# Shaping a minibinder around a phenylalanine on a STAS domain

A phenylalanine stands out from one helix of the target, a STAS domain-containing protein from Flavobacteriaceae. A proline and a leucine lie nearby, with polar and charged side chains around them. The binder is a helical protein of 84 residues. All structures and binding effects described here are computed, not measured.

Target sequence: MAFQIKKNDGILNVHGALNSENTQNLKQHFKTFLSEVDGIILSLENVTTMEPFSALSLEQIYLDFVRSNRVIRIIGRENRDIAGVMKTTKTSYILSDDRI

Starting binder: NNKEKLTMKDVKKLAKALEKGKYGLSEKEHKNILDQLKDNVATFARAQELGFSKETVEQIEAQAIASFSKEEQKKLLSILEQLQ

Here is the predicted structure of the unmutated complex.
Amino acid sequence: MAFQIKKNDGILNVHGALNSENTQNLKQHFKTFLSEVDGIILSLENVTTMEPFSALSLEQIYLDFVRSNRVIRIIGRENRDIAGVMKTTKTSYILSDDRI
Amino acid sequence: NNKEKLTMKDVKKLAKALEKGKYGLSEKEHKNILDQLKDNVATFARAQELGFSKETVEQIEAQAIASFSKEEQKKLLSILEQLQ
Repeated sequence: MAFQIKKNDGILNVHGALNSENTQNLKQHFKTFLSEVDGIILSLENVTTMEPFSALSLEQIYLDFVRSNRVIRIIGRENRDIAGVMKTTKTSYILSDDRI
Repeated sequence: NNKEKLTMKDVKKLAKALEKGKYGLSEKEHKNILDQLKDNVATFARAQELGFSKETVEQIEAQAIASFSKEEQKKLLSILEQLQ
């Protein structure tokens, strides 16, 4: 429904539509967290839509973590609402296998 | 107005300019906007590398510009005019 970021048990849960404007807000949160923690878990399981720009932006965040030797896990492999856009943008590889 | 809408060419020019000067932006505004300009340049370059259709690339360009607030876009257009 409405865009929200909820922190629960060390997991950042994103709810609602990811678009250009709130993706920038999400990036700001990550830059803050990166300076304070060694790793982060981001859940996209409750994302209802995603713009191609947002998918590419998440890929950049993922690569920044990897290049900085920081741990990031992005959960959302079972979310059918984002699978199409992430396949089209070739960003599905950043998603973790969260079932195991 | 001479220019009503930013393009990715403008974003690249603005990123280079803001690395060299603040153009009346506060220190916080300058850092945030410059970081966002650089991020948008990298994201757009990735989109072009993937070889999407012209229509899809134009959509991603529009979305990258929309990531700036209306107020930020107006400030960036003003700065761009100073660079002309």

That phenylalanine is the target's Phe53, and its neighbors are Pro52 and Leu56. The binder meets them with helices 2 and 3, while the loop joining those helices faces the target's Thr88 to Lys90. Every swap is made in the binder, and each variant is compared with the parent, the best design up to that point.

## The edges of the site

T56I changes a threonine in binder helix 3 that has no lasting contact with the target. If the binder undergoes this swap, the complex is predicted to form more readily. Ile56 just grazes the target's Thr88, and its longer, nonpolar side chain probably begins to fill a gap there. The swap is carried forward.

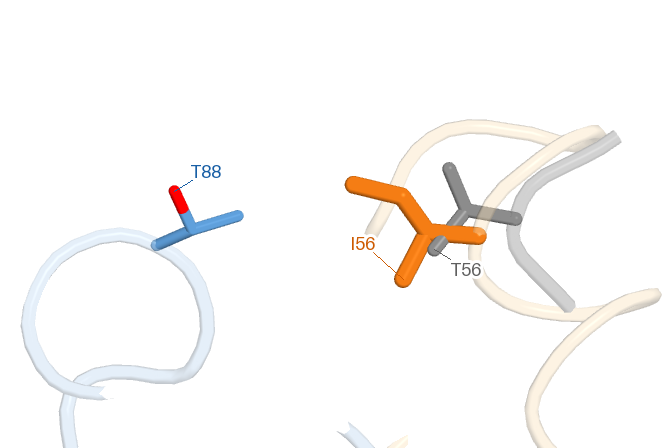
T56I beside the target's Thr88, with the old side chain in gray, the new one in orange and target residues in blue. Throughout, dashed lines are the polar contacts of just the one model drawn; the description keeps to bonds found in a majority of the models.

D35I+Q36L alters helix 2, where Asp35 brushes the target's Lys31 and Gln36 rests on its Gln24. Predicted binding strength is far lower than for the parent, which stays. The new side chains touch the same partners, so contacts alone do not explain the drop. Two greasy residues may be poor company for this polar edge.

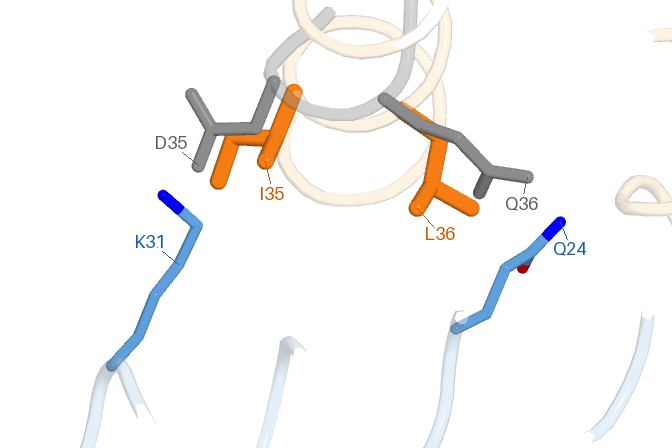
D35I+Q36L with the target's Gln24 and Lys31.

N40E replaces a helix 2 asparagine that lies against the target's Phe53. With this variant, binding is expected to decrease sharply, and the parent is retained. No reliable bound arrangement emerges. Glutamate is longer and charged, and stripping water from it beside an aromatic ring is likely costly.

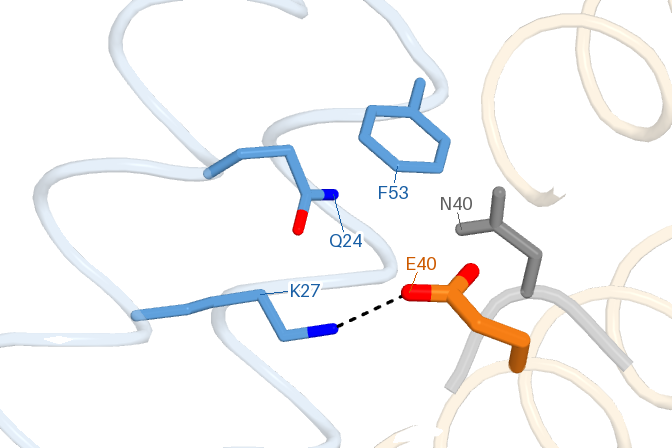
N40E with the target's Gln24, Lys27 and Phe53.

D39E+L50K changes Asp39, which forms a salt bridge with the target's Lys27, and Leu50, which leans on its Lys90. In terms of predicted binding, this is neither a gain nor a loss, so the parent stays. Glu39 keeps the bridge. Lys50 lies on the target's Leu56, pairs with its Glu59 and hydrogen-bonds to the backbone of its Thr89 and Lys90. Exposed polar contacts often just replace bonds to water, which may be why these bring no net benefit.

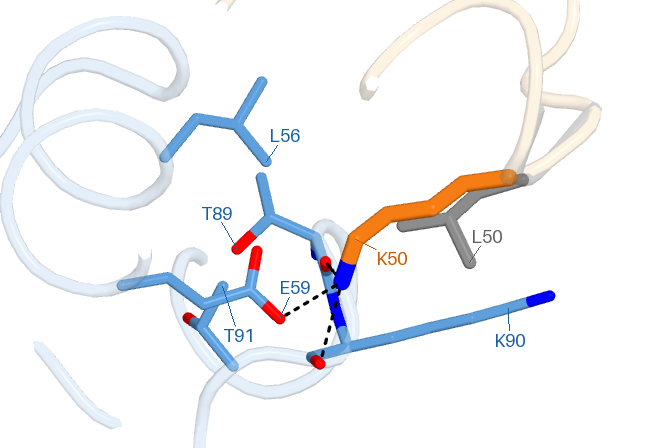
L50K with the target's Leu56, Glu59, Thr89 and Lys90.

## The binder's loop and the helices beside it

F52Q+I60V changes the loop's Phe52, which sits on the target's Leu56, Thr89 and Lys90, and helix 3's Ile60, which covers the target's Pro52 and Leu56. With these swaps, the modelled complex forms more readily, and both enter the parent. Gln52 hydrogen-bonds to the backbone of the target's Thr89, Val60 keeps the isoleucine's partners, and the binder's Asp39 now packs against the target's Lys27. Less bulk may let the helices seat better, though neither swap can be credited alone.

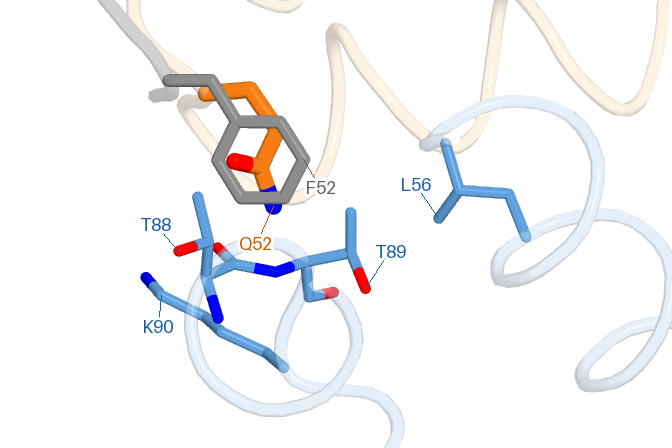
F52Q with the target's Leu56, Thr88, Thr89 and Lys90.

R46E+I56V replaces Arg46, a salt-bridge partner of the target's Glu59, and Ile56, which by now rests on the target's Pro52 and Thr88. Binding strength seems, in the prediction, far below the parent's, and the pair is dropped. Glu46 touches the target's Leu56 but brings a negative charge close to its Glu59. Val56 hardly reaches its partners, and the binder's Asp39 loses its packing on the target's Lys27. Repulsion and looser packing probably both contribute.

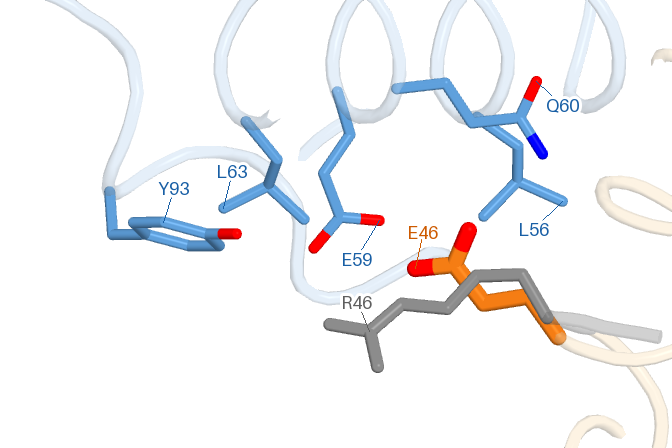
R46E with the target's Leu56, Glu59, Gln60 and Tyr93.

V60Y+A64L enlarges two helix 3 residues: Val60, on the target's Pro52 and Leu56, and Ala64, on its Phe53. Binding is expected to fall steeply, leaving the parent in place. The model cannot place this binder with confidence. A hydrophobic patch still has a shape, and one or both side chains are probably too big for it.

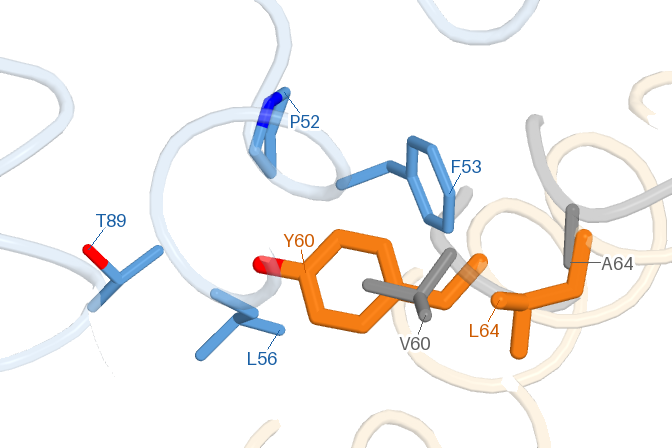
V60Y+A64L with the target's Pro52, Phe53, Leu56 and Thr89.

## The rim and the central patch

D35M+Q59L replaces two binder residues with only glancing contacts, Asp35 to the target's Lys31 and Gln59 to its Pro52. For predicted binding this is a step backward, and it is not kept. Met35 lies along the lysine and the binder's Arg46 packs against the target's Glu59, but Leu59 finds no stable partner. The binder's Asp39 also loses its salt bridge to the target's Lys27. Extra nonpolar surface on the rim apparently does not repay that loss.

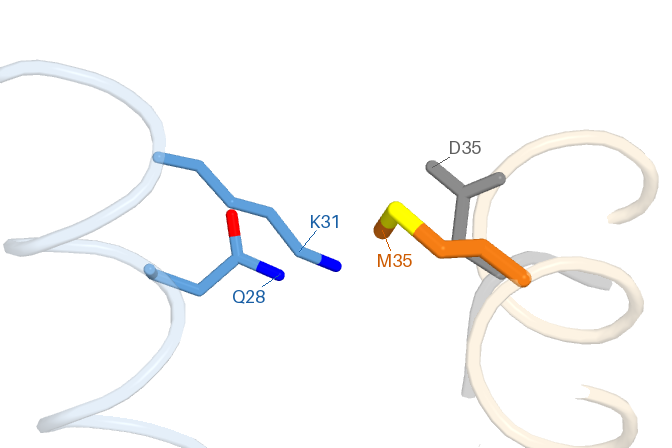
D35M with the target's Gln28 and Lys31.

Q59A+A66G trims helix 3, where Gln59 skims the target's Pro52 and Ala66 its Ser20. If the binder takes these swaps, the complex is predicted to form less readily, so the parent stands. Ala59 loses touch, Gly66 only brushes the target's Ser20 and Glu21, and the binder's Asp39 stops packing on the target's Lys27. Glycine's flexibility may also weaken the helix.

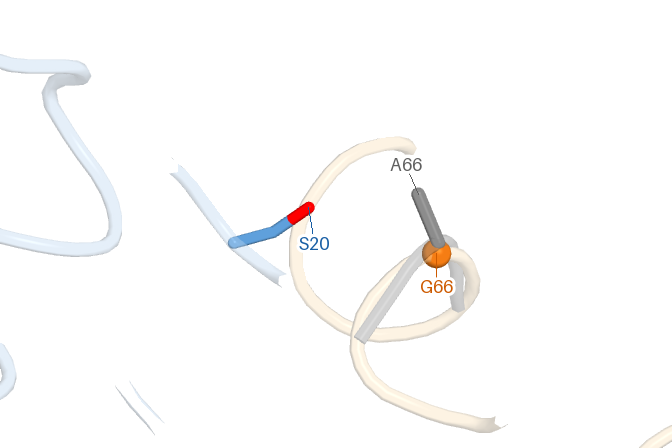
A66G beside the target's Ser20.

T43V+E72Q changes Thr43, which presses on the target's Phe53 and Leu56 from helix 2, and Glu72, which sits in helix 4 without a regular target contact. Computed binding strength is higher than for the parent, and both swaps are adopted. Val43 keeps the same partners, and Gln72 stays off the interface. Valine has threonine's shape with a methyl in place of the hydroxyl, which plausibly suits these nonpolar neighbors, although a charge effect from E72Q cannot be excluded.

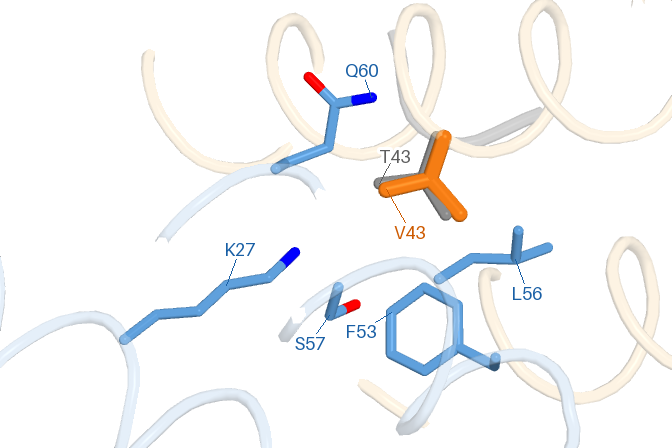
T43V with the target's Phe53, Leu56, Ser57 and Gln60.

V43Q+Q59Y replaces that valine on the target's Phe53 and Leu56, along with the binder's Gln59 at the fringe of the target's Pro52. Binding is expected to decrease greatly, and the parent is unchanged. No dependable model of the complex results. A long polar side chain probably fits badly where compact threonine and valine both sit, and the tyrosine may add crowding.

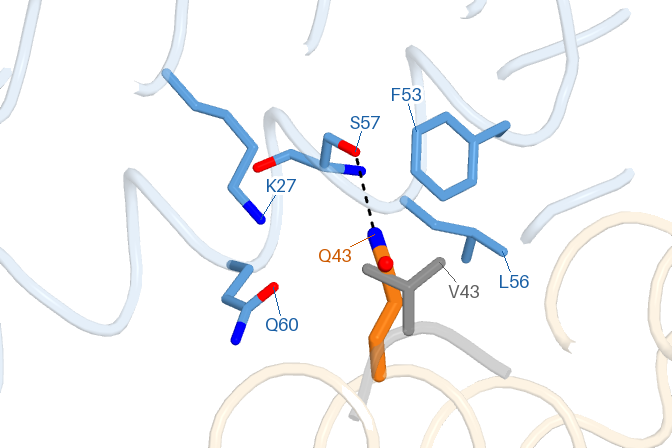
V43Q with the target's Phe53, Leu56, Ser57 and Gln60.

D35S+E81D changes Asp35, salt-bridged to the target's Lys31 in this parent, and Glu81, which lies away from the contact surface in helix 4. Predicted binding neither gains nor loses, and the parent stays. Ser35 hydrogen-bonds to the lysine, while Asp81 remains out of contact. A small polar group seems able to stand in for this salt bridge.

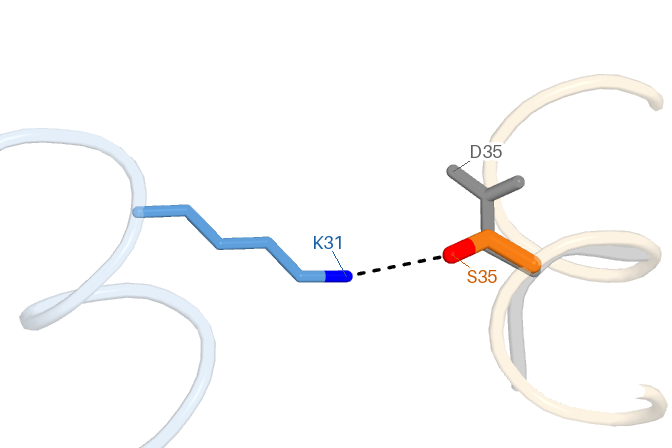
D35S beside the target's Lys31.

## Backbone contacts on either side of the patch

Q36F+Q63M replaces two binder glutamines. Gln36 rests on the target's Gln24. Gln63, in helix 3, packs on the target's Glu51 and Phe53, hydrogen-bonds to the backbone of that phenylalanine, and uses its own backbone to bond to the target's Ser20. With both swapped, the complex is predicted to form much less readily, and the variant is set aside. Its binding geometry is too uncertain to read. Methionine cannot reproduce the amide's hydrogen bond, and a second nonpolar residue at binder position 36 may fit no better than leucine did.

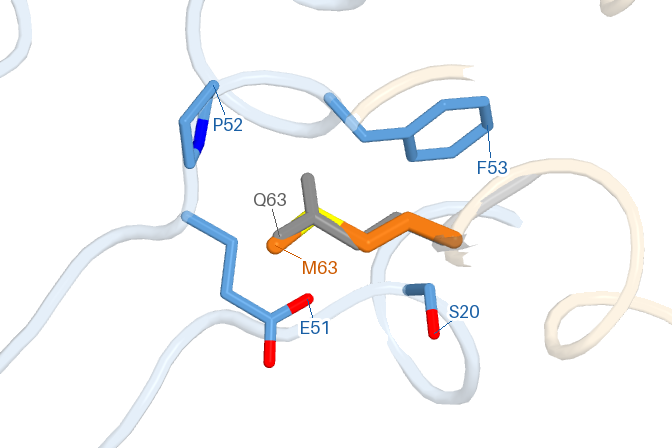
Q63M with the target's Ser20, Glu51, Pro52 and Phe53.

Q52S+Q63K changes the same Gln63 together with the loop's Gln52, now hydrogen-bonded to the backbone of the target's Thr88. Modelled binding strength is lower than for the parent, which is kept. Ser52 loses contact. Lys63 stays on the target's Ser20, Glu51 and Phe53 and gains a salt bridge to the glutamate, but gives up the bond to the phenylalanine's backbone. Packing shifts along helix 3, with the binder's Ile56 leaving the target's Thr88 and its Val60 moving from the target's Leu56 to Phe53. The new charge pair apparently cannot cover the losses.

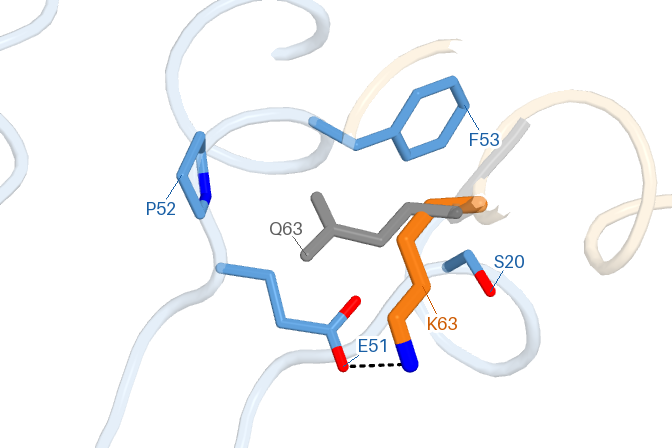
Q63K with the target's Ser20, Glu51, Pro52 and Phe53.

Q52L+S78K again replaces Gln52, with its bond to the target's Thr88 backbone, and also Ser78, a helix 4 residue with no persistent contact. Binding is expected to increase, and this variant becomes the parent. Leu52 nestles against the target's Leu56, Thr89 and Lys90, and the binder's Val60 gains contact with the target's Phe53. Lys78 stays clear of the target. Leucine probably recovers the original phenylalanine's packing with less bulk, though its effect is not isolated.

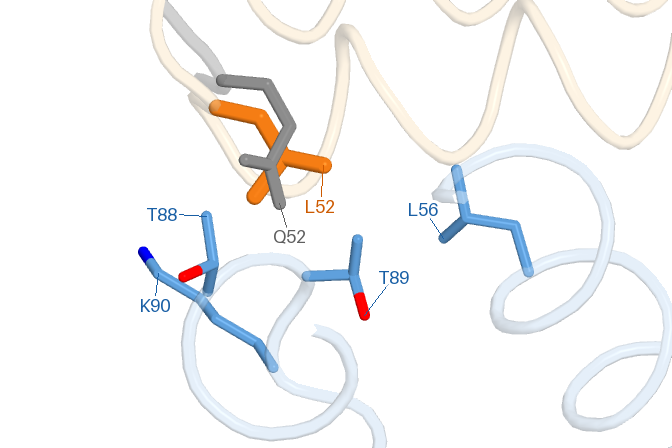
Q52L with the target's Leu56, Thr88, Thr89 and Lys90.

Q63R+A64S changes Gln63, with its links to the target's Ser20, Glu51 and Phe53, and Ala64, which also lies on that ring. In predicted binding this is a step back from the parent, and it is dropped. Arg63 pairs with the glutamate and still touches the ring, but loses the glutamine's hydrogen bonds. Ser64 only grazes the ring, and the binder's Val60 slips off the target's Leu56. The fit around the central patch seems to loosen.

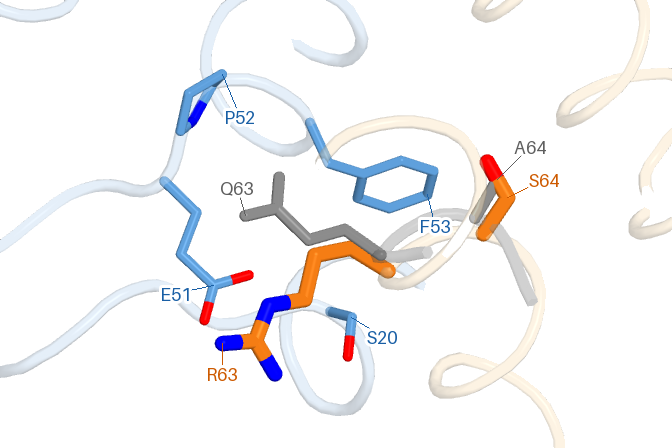
Q63R+A64S with the target's Ser20, Glu51, Pro52 and Phe53.

Q63R alone replaces the same glutamine, bonded to the target's Ser20 and Phe53 backbone, while leaving Ala64 intact. With this single swap, the modelled complex forms far less readily, and the parent stays. Arg63 again pairs with the target's Glu51 but lacks those hydrogen bonds. The binder's Ile56 also leaves the target's Pro52, and its Ser67 leaves the target's Ser20. This suggests that glutamine's precise fit matters more than a salt bridge. The contacts do not show why the loss is smaller when A64S is present.

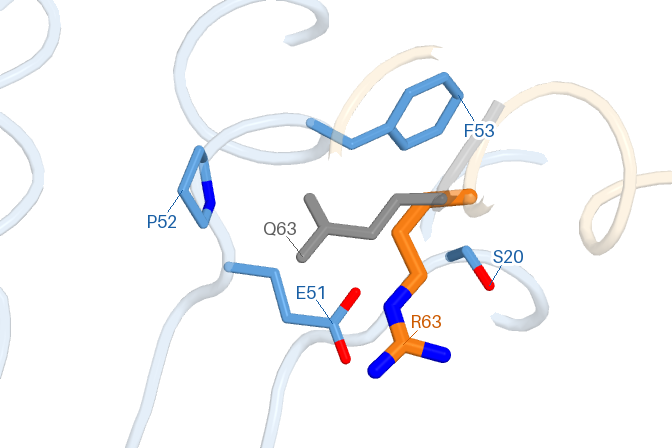
Q63R with the target's Ser20, Glu51, Pro52 and Phe53.

## The lysine edge and the threonine edge

K13A+D35S changes Lys13, in helix 1 and off the interface, and Asp35, paired with the target's Lys31. Computed binding strength is about level with the parent's, so the parent is retained. Ala13 makes no lasting contact, and Ser35 only brushes the lysine. Even without a hydrogen bond in its place, the salt bridge appears dispensable.

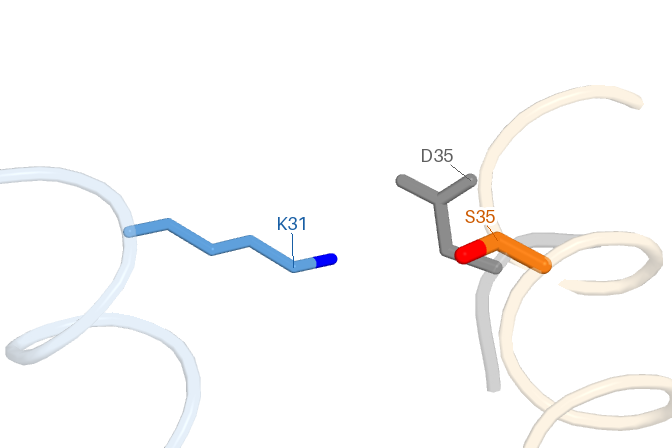
D35S next to the target's Lys31.

L52I+I56A changes Leu52, on the target's Leu56, Thr89 and Lys90, and Ile56, on its Pro52 and Thr88. Binding is expected to decrease relative to the parent, and neither swap is kept. Ile52 merely grazes the target's Thr88, Ala56 loses contact, and the binder's Val60 leaves the target's Phe53. The binder's Asp39 regains its bridge to the target's Lys27 and its Leu50 meets the target's Thr89, evidently without making up the difference. Earlier branching in one side chain and a shorter reach in the other probably leave gaps.

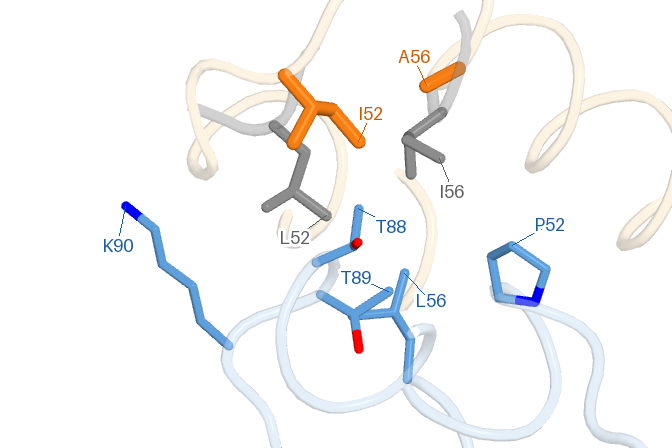
L52I+I56A with the target's Pro52, Leu56, Thr88, Thr89 and Lys90.

## What the site wants

The best design is the parent made by Q52L+S78K, which differs from the start by T43V+F52L+T56I+I60V+E72Q+S78K. It is predicted to bind far better than the starting binder, and its interface is modelled with confidence.

Final binder: NNKEKLTMKDVKKLAKALEKGKYGLSEKEHKNILDQLKDNVAVFARAQELGLSKEIVEQVEAQAIASFSKEQQKKLLKILEQLQ

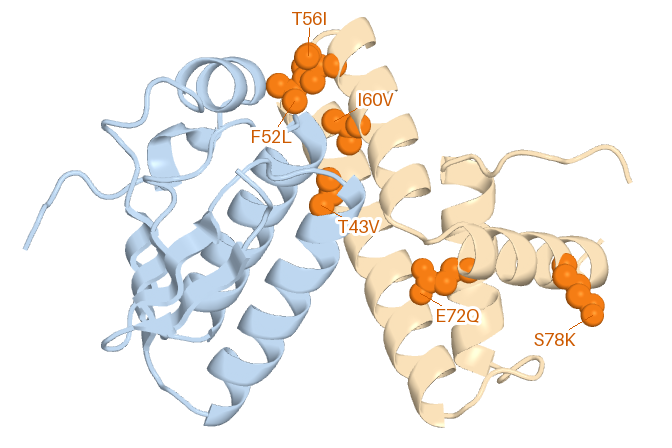
The final complex, with the target in pale blue, the binder in pale orange and side chains that differ from the start as orange spheres.

The predictions favor a close cover of compact side chains over the target's Pro52, Phe53 and Leu56, supplied by the binder's Val43, Val60 and Ala64, with neutral Asn40 and Ser67 also against the ring. Toward the target's Thr88 to Lys90, they favor nonpolar side chains with enough reach, the binder's Leu52 and Ile56. Many of these preferences come from paired swaps and are therefore less certain individually.

Among the binder's polar residues, the predictions favor Gln63 for its hydrogen bond to the target's Phe53 backbone, a positive Arg46 opposite the target's Glu59, and Gln36 against the target's Gln24. Binder position 35 accepts aspartate or serine. The predictions argue against added bulk or charge beside the target's Phe53, an acid facing its Glu59, greasy residues on the polar rim, and trading the binder's Gln63 for a salt bridge.